# Mutating a minibinder against a pentapeptide repeat-containing protein

The surface covered in this study belonged to a pentapeptide repeat-containing protein. It was a patch of strands and neighbouring loops, where exposed aromatic rings lay among polar and charged side chains. The binder was a helical minibinder of 70 residues.

Target sequence: MANRLNAMVTYPRLTVYSEENFLGRSAIFRGNLGIRNLDTRLGGIESLKFFSTSSNATLVLFTRTNFRGNFRVFRGNTNIRDLDDIIGGNDAESLISTNVRLSLEEIRAIRDSGSLPSGYRLL

Starting binder sequence: VTKEEIEEFKRLLSKEERKEFWKRFDEAWRRLAKEVAGSESDKEAHARLDAMYKKMLREALAKKKEELEQ

Backbone model:
Amino acid sequence: MANRLNAMVTYPRLTVYSEENFLGRSAIFRGNLGIRNLDTRLGGIESLKFFSTSSNATLVLFTRTNFRGNFRVFRGNTNIRDLDDIIGGNDAESLISTNVRLSLEEIRAIRDSGSLPSGYRLL
Amino acid sequence: VTKEEIEEFKRLLSKEERKEFWKRFDEAWRRLAKEVAGSESDKEAHARLDAMYKKMLREALAKKKEELEQ
């Protein structure tokens, strides 16, 4: 049986991959976080799997680093096999992975400030 | 799923066929992920999700190879 404290802090589980189609090197990140630059981890992150026990969990992909540019929002469990063409023909360059529902207004505030909400890991 | 399998998948299936496969995969993945999220250990849940991916890709390859043998 999973530890209740571990269950409370383990989601979302974000598995990132260095190649498209969930191939290559991989890493697992857990909890509420942002990745400032998808191009510098694992030699460039190209695909991902986003898993949570909450349907409110939110994945936001941005077209520029540091949570800038245009963005696309995914709610609930999601996989993305190719991050290079996810936002109107633009690459995803940064992301937010969180276990709570972020409204569009909250996401725009993050984009405009470049700052994550309190309690989020900055990667 | 191996890199060789993905390369074969890209070679044998058309762009339209691959788009339809990934659409079916996304739906299946979300459905299974919802099912396992509340009832299984994290390790078991992800093993089932990974197994589904392998099964779907290999079935798609096998079906296409059979069609091409005609």

The target's strands contributed R13, R30, K49, F50, F51, T78 and N79 to the patch, and its loops contributed Y11, E19, N21, F22, L23, S52, T53, N77 and R81.

All structures and effects on binding were computed from predicted interfaces, and none was measured. Each trial was built on and compared with the best design so far, called the reference. The first reference was the starting binder, which could not be placed on the target with confidence.

## Trial 1: F25Y/A37I

Owing to F25Y/A37I, the complex was predicted to strengthen greatly. The binder now had a defined pose, with Y25 in helix 2 resting on target F22 and hydrogen-bonding to target N79, and loop residue I37 against target T53. The added hydroxyl and the larger hydrophobic side chain could each have helped. This variant became the reference.

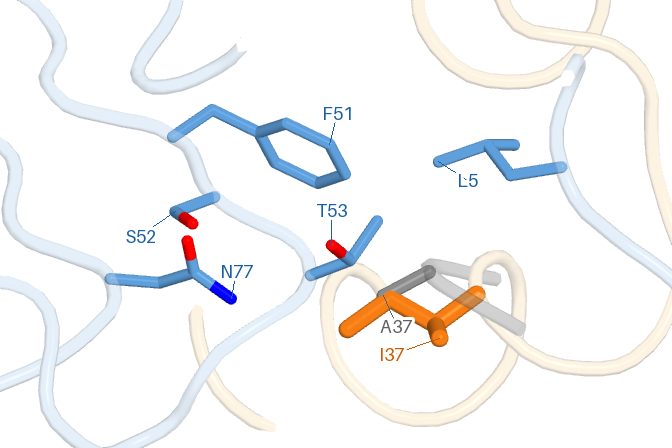
A37I, with the old side chain in gray, the new one in orange, and target residues including F51, T53 and N77 in blue. In every panel, a dashed line is a polar contact in that particular model; some don't hold up in repeat predictions, and the text doesn't count them.

## Trial 2: I37D/Y53W

The I37D/Y53W variant was predicted to bind far less tightly than the reference. Binder I37 had touched target T53, while Y53 in helix 3 had lain on target F22 and hydrogen-bonded to the backbone of target N21. No reliable pose remained. Putting a charge at a packing position and losing the tyrosine hydroxyl were both plausible costs.

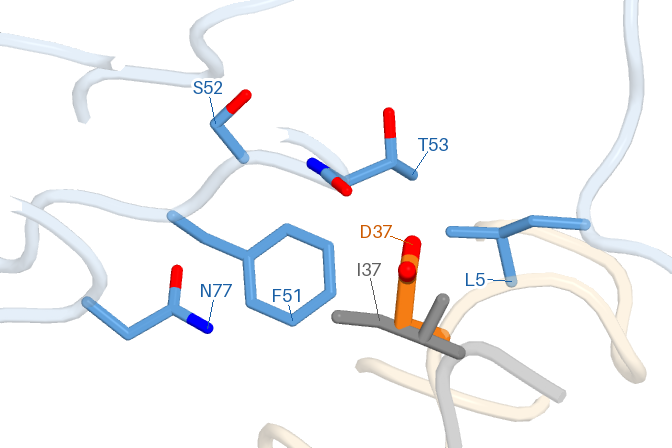
I37D laid onto the reference pose, near target F51, S52 and T53.

## Trial 3: R30K/L49F

Introducing R30K/L49F lowered the binder's predicted affinity. Position 30 in helix 2 only grazed target N77 with either side chain. In helix 3, L49 had packed against target F51, whereas F49 merely brushed target R13 and K49. The binder shifted, trading some contacts for others, which suggested that the rigid ring fitted poorly in leucine's place.

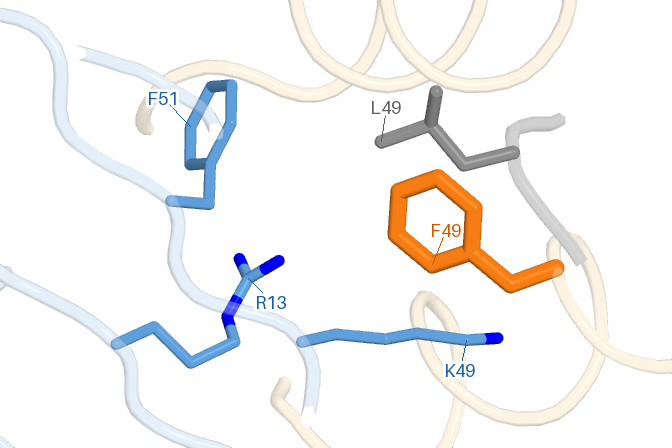
L49F beside target R13, K49 and F51.

## Trial 4: I6V/Y25L

With I6V/Y25L, the modelled complex weakened greatly and lost its defined pose. I6 in helix 1 had rested on target N21 and L23, and the shorter valine may have reached them less well. Leucine at binder position 25 offered neither a ring for target F22 nor a hydroxyl for target N79.

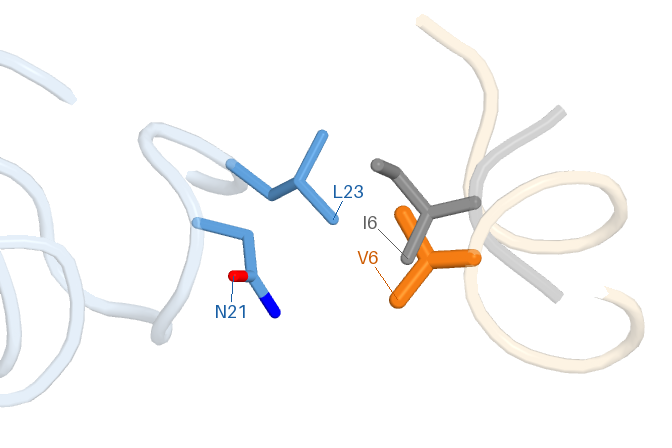
I6V next to target N21 and L23.

## Trial 5: K10M/Y25F

The K10M/Y25F variant was expected to bind much more weakly than the reference, and its placement was uncertain. K10 in helix 1 had only skimmed target E20 and N21. Y25F kept the binder's ring but removed the hydroxyl that bonded to target N79, making it the likelier cause, although K10M could not be excluded.

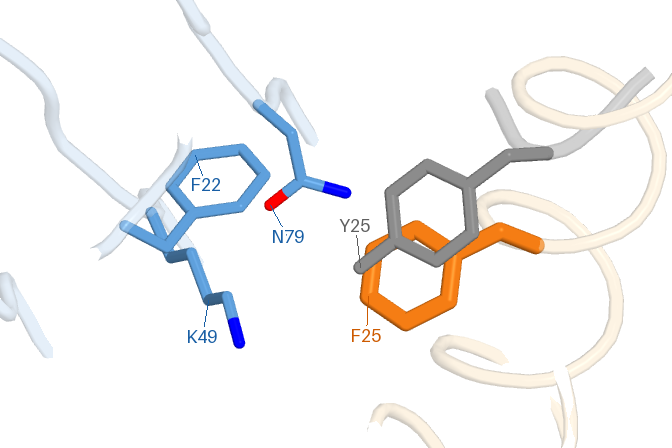
Y25F among target F22, K49 and N79.

## Trial 6: W29F/S41D

Introducing W29F/S41D sharply lowered the computed affinity and left no dependable pose. W29 in helix 2 had spread across target F51, N77, T78 and N79, an area that phenylalanine's smaller ring probably could not cover. Binder loop residue S41 had made only glancing contact with target L5, though the new charge there may also have mattered.

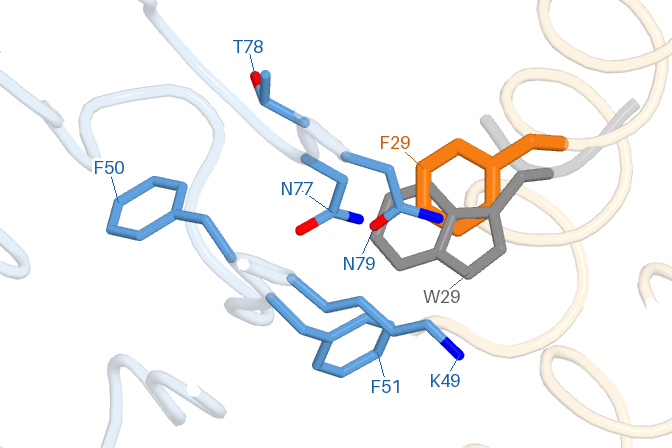
W29F facing target F51, N77, T78 and N79.

## Trial 7: W29Y/S39K

Owing to W29Y/S39K, the predicted complex became much weaker, with no settled pose. Binder loop residue S39 had had no lasting contact with the target, so suspicion fell on position 29. Tyrosine is aromatic, but it lacks the broad fused rings with which tryptophan had covered target F51 and N77 through N79.

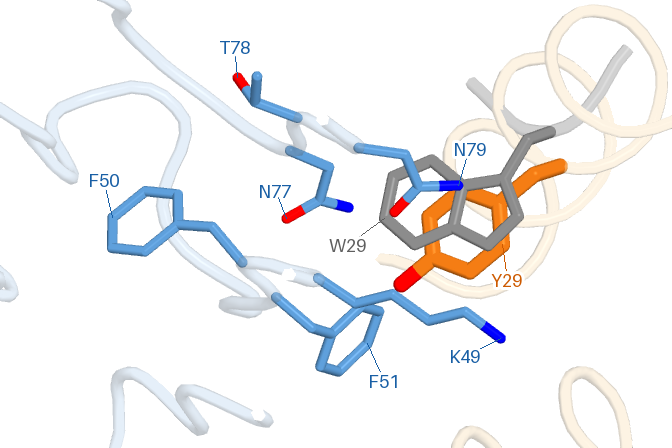
W29Y near target F51, N77, T78 and N79.

## Trial 8: I6M/S39K

The I6M/S39K variant was predicted to bind far more tightly than the reference. Binder M6 lay against target N21 and L23, as isoleucine had, and K39 found no stable partner. Elsewhere, binder I37 exchanged target T53 for Y11, binder D42 gained a salt bridge to target R13, and binder A33 and V36 left target F51.

Flexible, unbranched methionine may have let the helices settle differently, but the contacts at the mutated positions did not explain the gain. This variant became the reference, carrying I6M/F25Y/A37I/S39K.

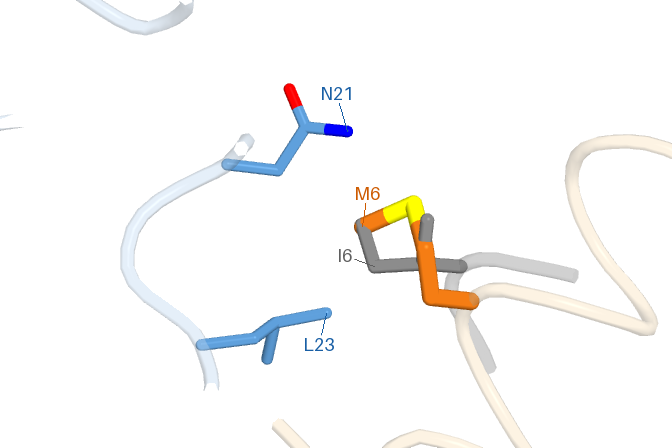
I6M beside target N21 and L23.

## Trial 9: D26L/D42Y

Introducing D26L/D42Y greatly reduced the predicted affinity, and the binder could no longer be placed reliably. D26 in helix 2 had hydrogen-bonded to target N79, and D42 in helix 3 had formed salt bridges with target R13 and R30. Leucine's side chain cannot hydrogen-bond and tyrosine is uncharged, so either mutation could have removed a polar anchor.

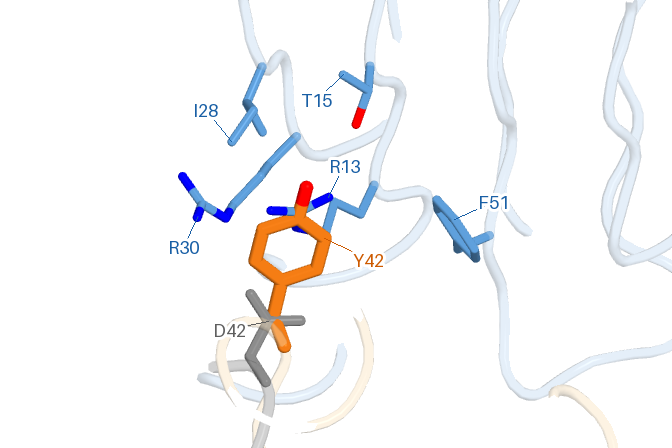
D42Y laid onto the reference pose, near target R13, R30 and F51.

## Trial 10: W29Y/E69G

With W29Y/E69G, the computed complex weakened severely and had no clear pose. E69, at the end of helix 3, had not steadily touched the target, although glycine can loosen a helix. The more direct explanation was again the loss of tryptophan's packing over target F51 and N77 through N79.

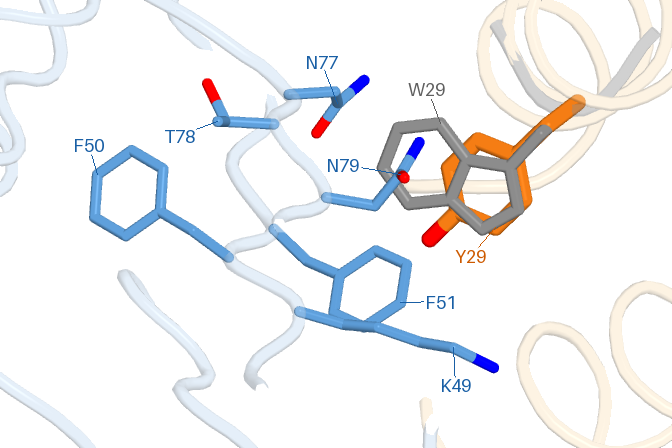
W29Y overlaid on the reference pose, with target F51, N77, T78 and N79.

## Trial 11: W29Y/K34R

The W29Y/K34R variant was modelled as binding far less tightly than the reference, without a trustworthy pose. K34 in helix 2 had scarcely reached target N77, and arginine preserved its charge. So mild a companion mutation added to the evidence that tyrosine could not replace binder W29 against target F51 and its neighbours.

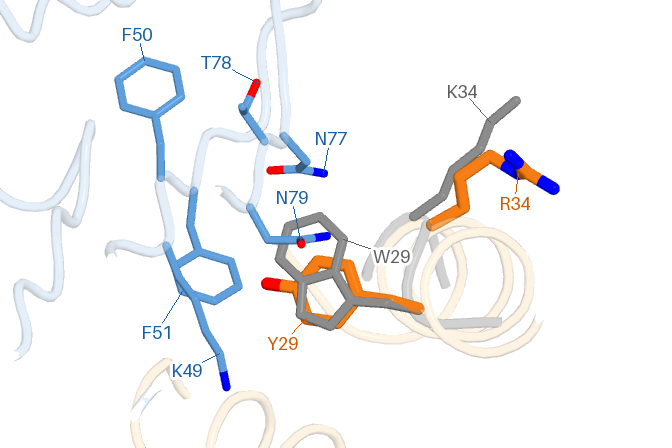
W29Y/K34R laid onto the reference pose, beside target F51, N77 and N79.

## Trial 12: W29Y/L49F

Introducing W29Y/L49F cut the expected affinity steeply. Here a pose survived and showed what the smaller ring gave up: binder Y29 touched target N79 but no longer F51, N77 or T78. Binder F49 kept leucine's contact with target F51. Helix 2 also lost packing against target N21 and F22 and its hydrogen bond to N79, which new contacts from binder I37 and D42 apparently could not offset.

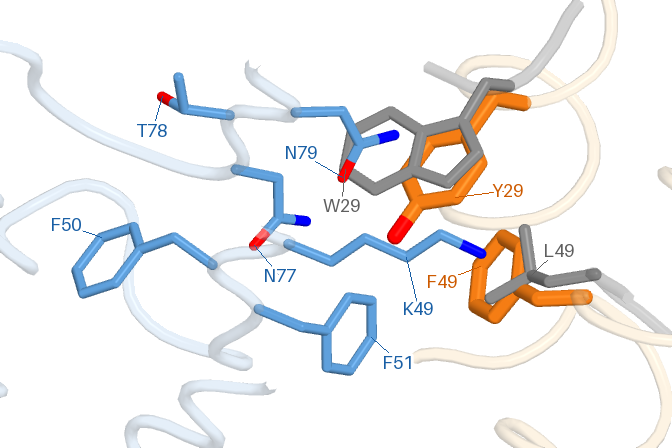
W29Y/L49F with target F51, N77, T78 and N79.

## Trial 13: W22N/Y25T

Owing to W22N/Y25T, the complex was predicted to weaken greatly. In helix 2, W22 had lain against target N21 and R81, and Y25 against target F22. Both smaller replacements hydrogen-bonded to target R81, and binder D26 left target N79 for a salt bridge with that same arginine. These polar contacts, which must compete with water, seemed a poor exchange for aromatic packing.

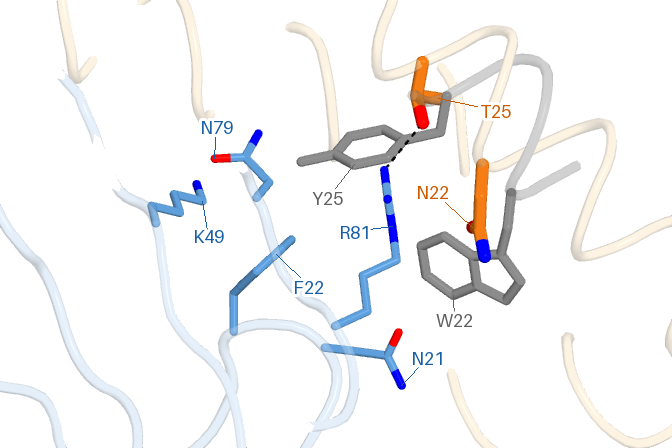
W22N/Y25T near target N21, F22, N79 and R81.

## Trial 14: D42A/L49M

The D42A/L49M variant had far weaker predicted binding than the reference and no secure placement. Alanine removed the carboxylate that had paired with target R13 and R30. Methionine kept binder position 49 hydrophobic but changed the shape offered to target F51. The lost charge looked the greater cost, though the trial did not separate the two.

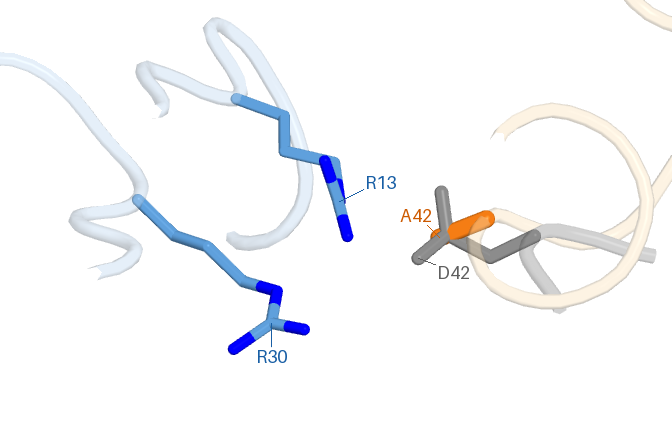
D42A overlaid on the reference pose, opposite target R13 and R30.

## Trial 15: I37A/H46N

Introducing I37A/H46N lowered the modelled affinity greatly and left the pose unresolved. Binder I37 had contacted target Y11 and F51, while H46 in helix 3 had packed against target R13 and F51 and hydrogen-bonded to the arginine. Shrinking both side chains probably uncovered part of the target's aromatic surface.

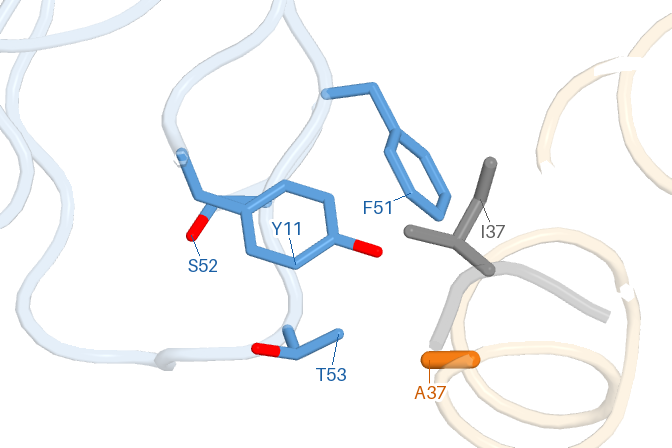
I37A beside target Y11, F51, S52 and T53.

## Trial 16: Y25F/Y53W

With Y25F/Y53W, the predicted complex was much weaker. Binder F25 still met target F22, but binder W53 only brushed target N21, losing tyrosine's hydrogen bond to that backbone and its packing against F22. The pose shifted, taking binder W29 off target N77 and T78. The contacts pointed toward position 53, although both mutations removed a hydroxyl.

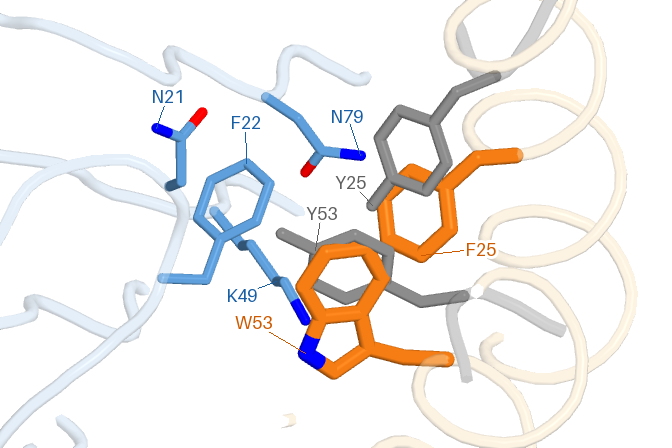
Y25F/Y53W around target N21, F22, K49 and N79.

## Trial 17: K3L/K10N

The K3L/K10N variant was computed to bind far less tightly than the reference, and no convincing pose emerged. K3 in helix 1 had formed a salt bridge with target E19, which leucine cannot do. Binder K10 had hardly touched target N21, but asparagine is less favourable in helices and may have added to the damage.

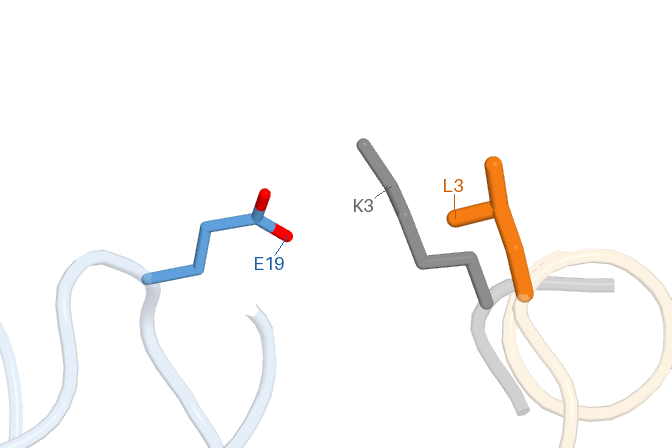
K3L laid onto the reference pose, next to target E19.

## Trial 18: I37R/D42Q

Introducing I37R/D42Q sharply reduced the predicted affinity and made the placement unreliable. Arginine put a charge where binder I37 had rested on target Y11 and F51, and glutamine neutralized the partner of target R13 and R30. Both mutations made the binder more positive near these arginines, which was probably unfavourable.

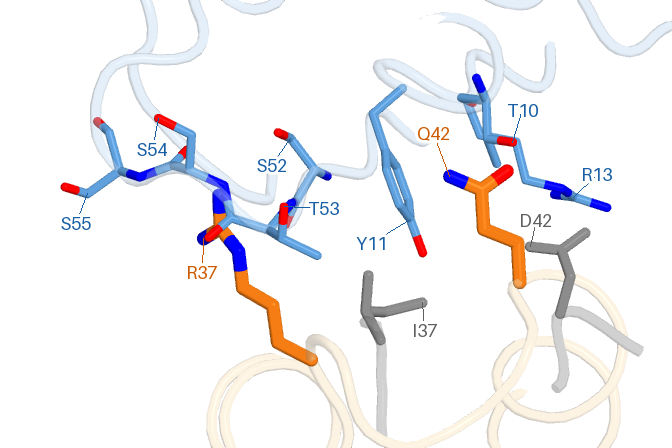
I37R/D42Q overlaid on the reference pose, near target Y11, R13 and T53.

## Trial 19: W29E/I37V

Owing to W29E/I37V, the modelled complex weakened greatly, with no well-defined pose. Glutamate replaced the broad ring over target F51 and N77 through N79 with a smaller, charged group, while valine shortened the binder's reach toward target Y11 and F51. Given the other mutations at position 29, W29E was the likelier cause.

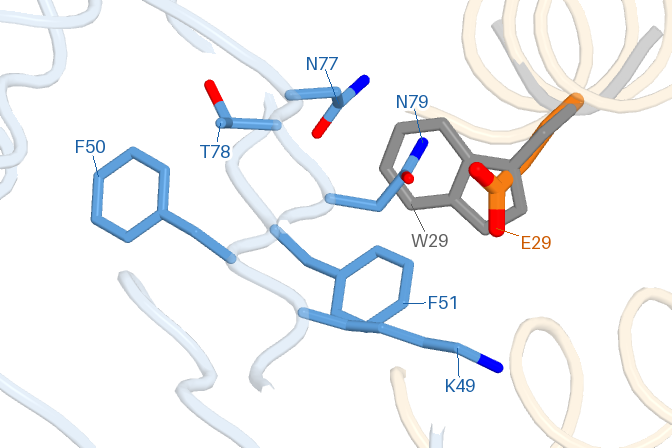
W29E laid onto the reference pose, facing target F51, N77, T78 and N79.

## The best design

The best design came from trial 8 and carried I6M/F25Y/A37I/S39K. Its interface was confidently modelled, and its predicted binding was far better than that of the starting binder.

Final binder sequence: VTKEEMEEFKRLLSKEERKEFWKRYDEAWRRLAKEVIGKESDKEAHARLDAMYKKMLREALAKKKEELEQ

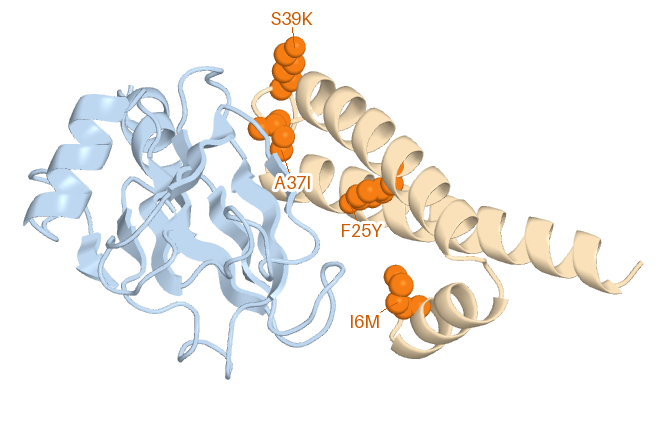
The whole final complex, with the target in pale blue, the binder in pale orange and the side chains of I6M/F25Y/A37I/S39K as orange spheres.

## What this target wants from a binder

Because mutations came in pairs, the preferences at single positions were inferences. The best supported was for tryptophan at binder position 29, spanning target F51 and N77 through N79. Every variant with phenylalanine, tyrosine or glutamate there was predicted to bind much more weakly. Around target F51, the predictions also favoured the binder's aliphatic I37 and L49, together with H46, which hydrogen-bonded to target R13.

At the target's N21 to L23 loop, they favoured the binder's aromatic W22, Y25 and Y53, the last bonding to the target backbone, and methionine at position 6, tested only alongside K39. Polar pairs completed the interface: binder D42 with target R13 and R30, binder D26 with target N79, and binder K3 with target E19. The salt bridge from binder D50 to target K49 went untested.

The predictions argued against shrinking the binder's aromatic side chains, putting a charge at position 37, or removing one from positions 3, 26 and 42. Extra bulk was no sure benefit either, since variants with L49F or Y53W all fared worse. They favoured close-fitting cover for target F51 and F22, bordered by complementary charges and hydrogen bonds.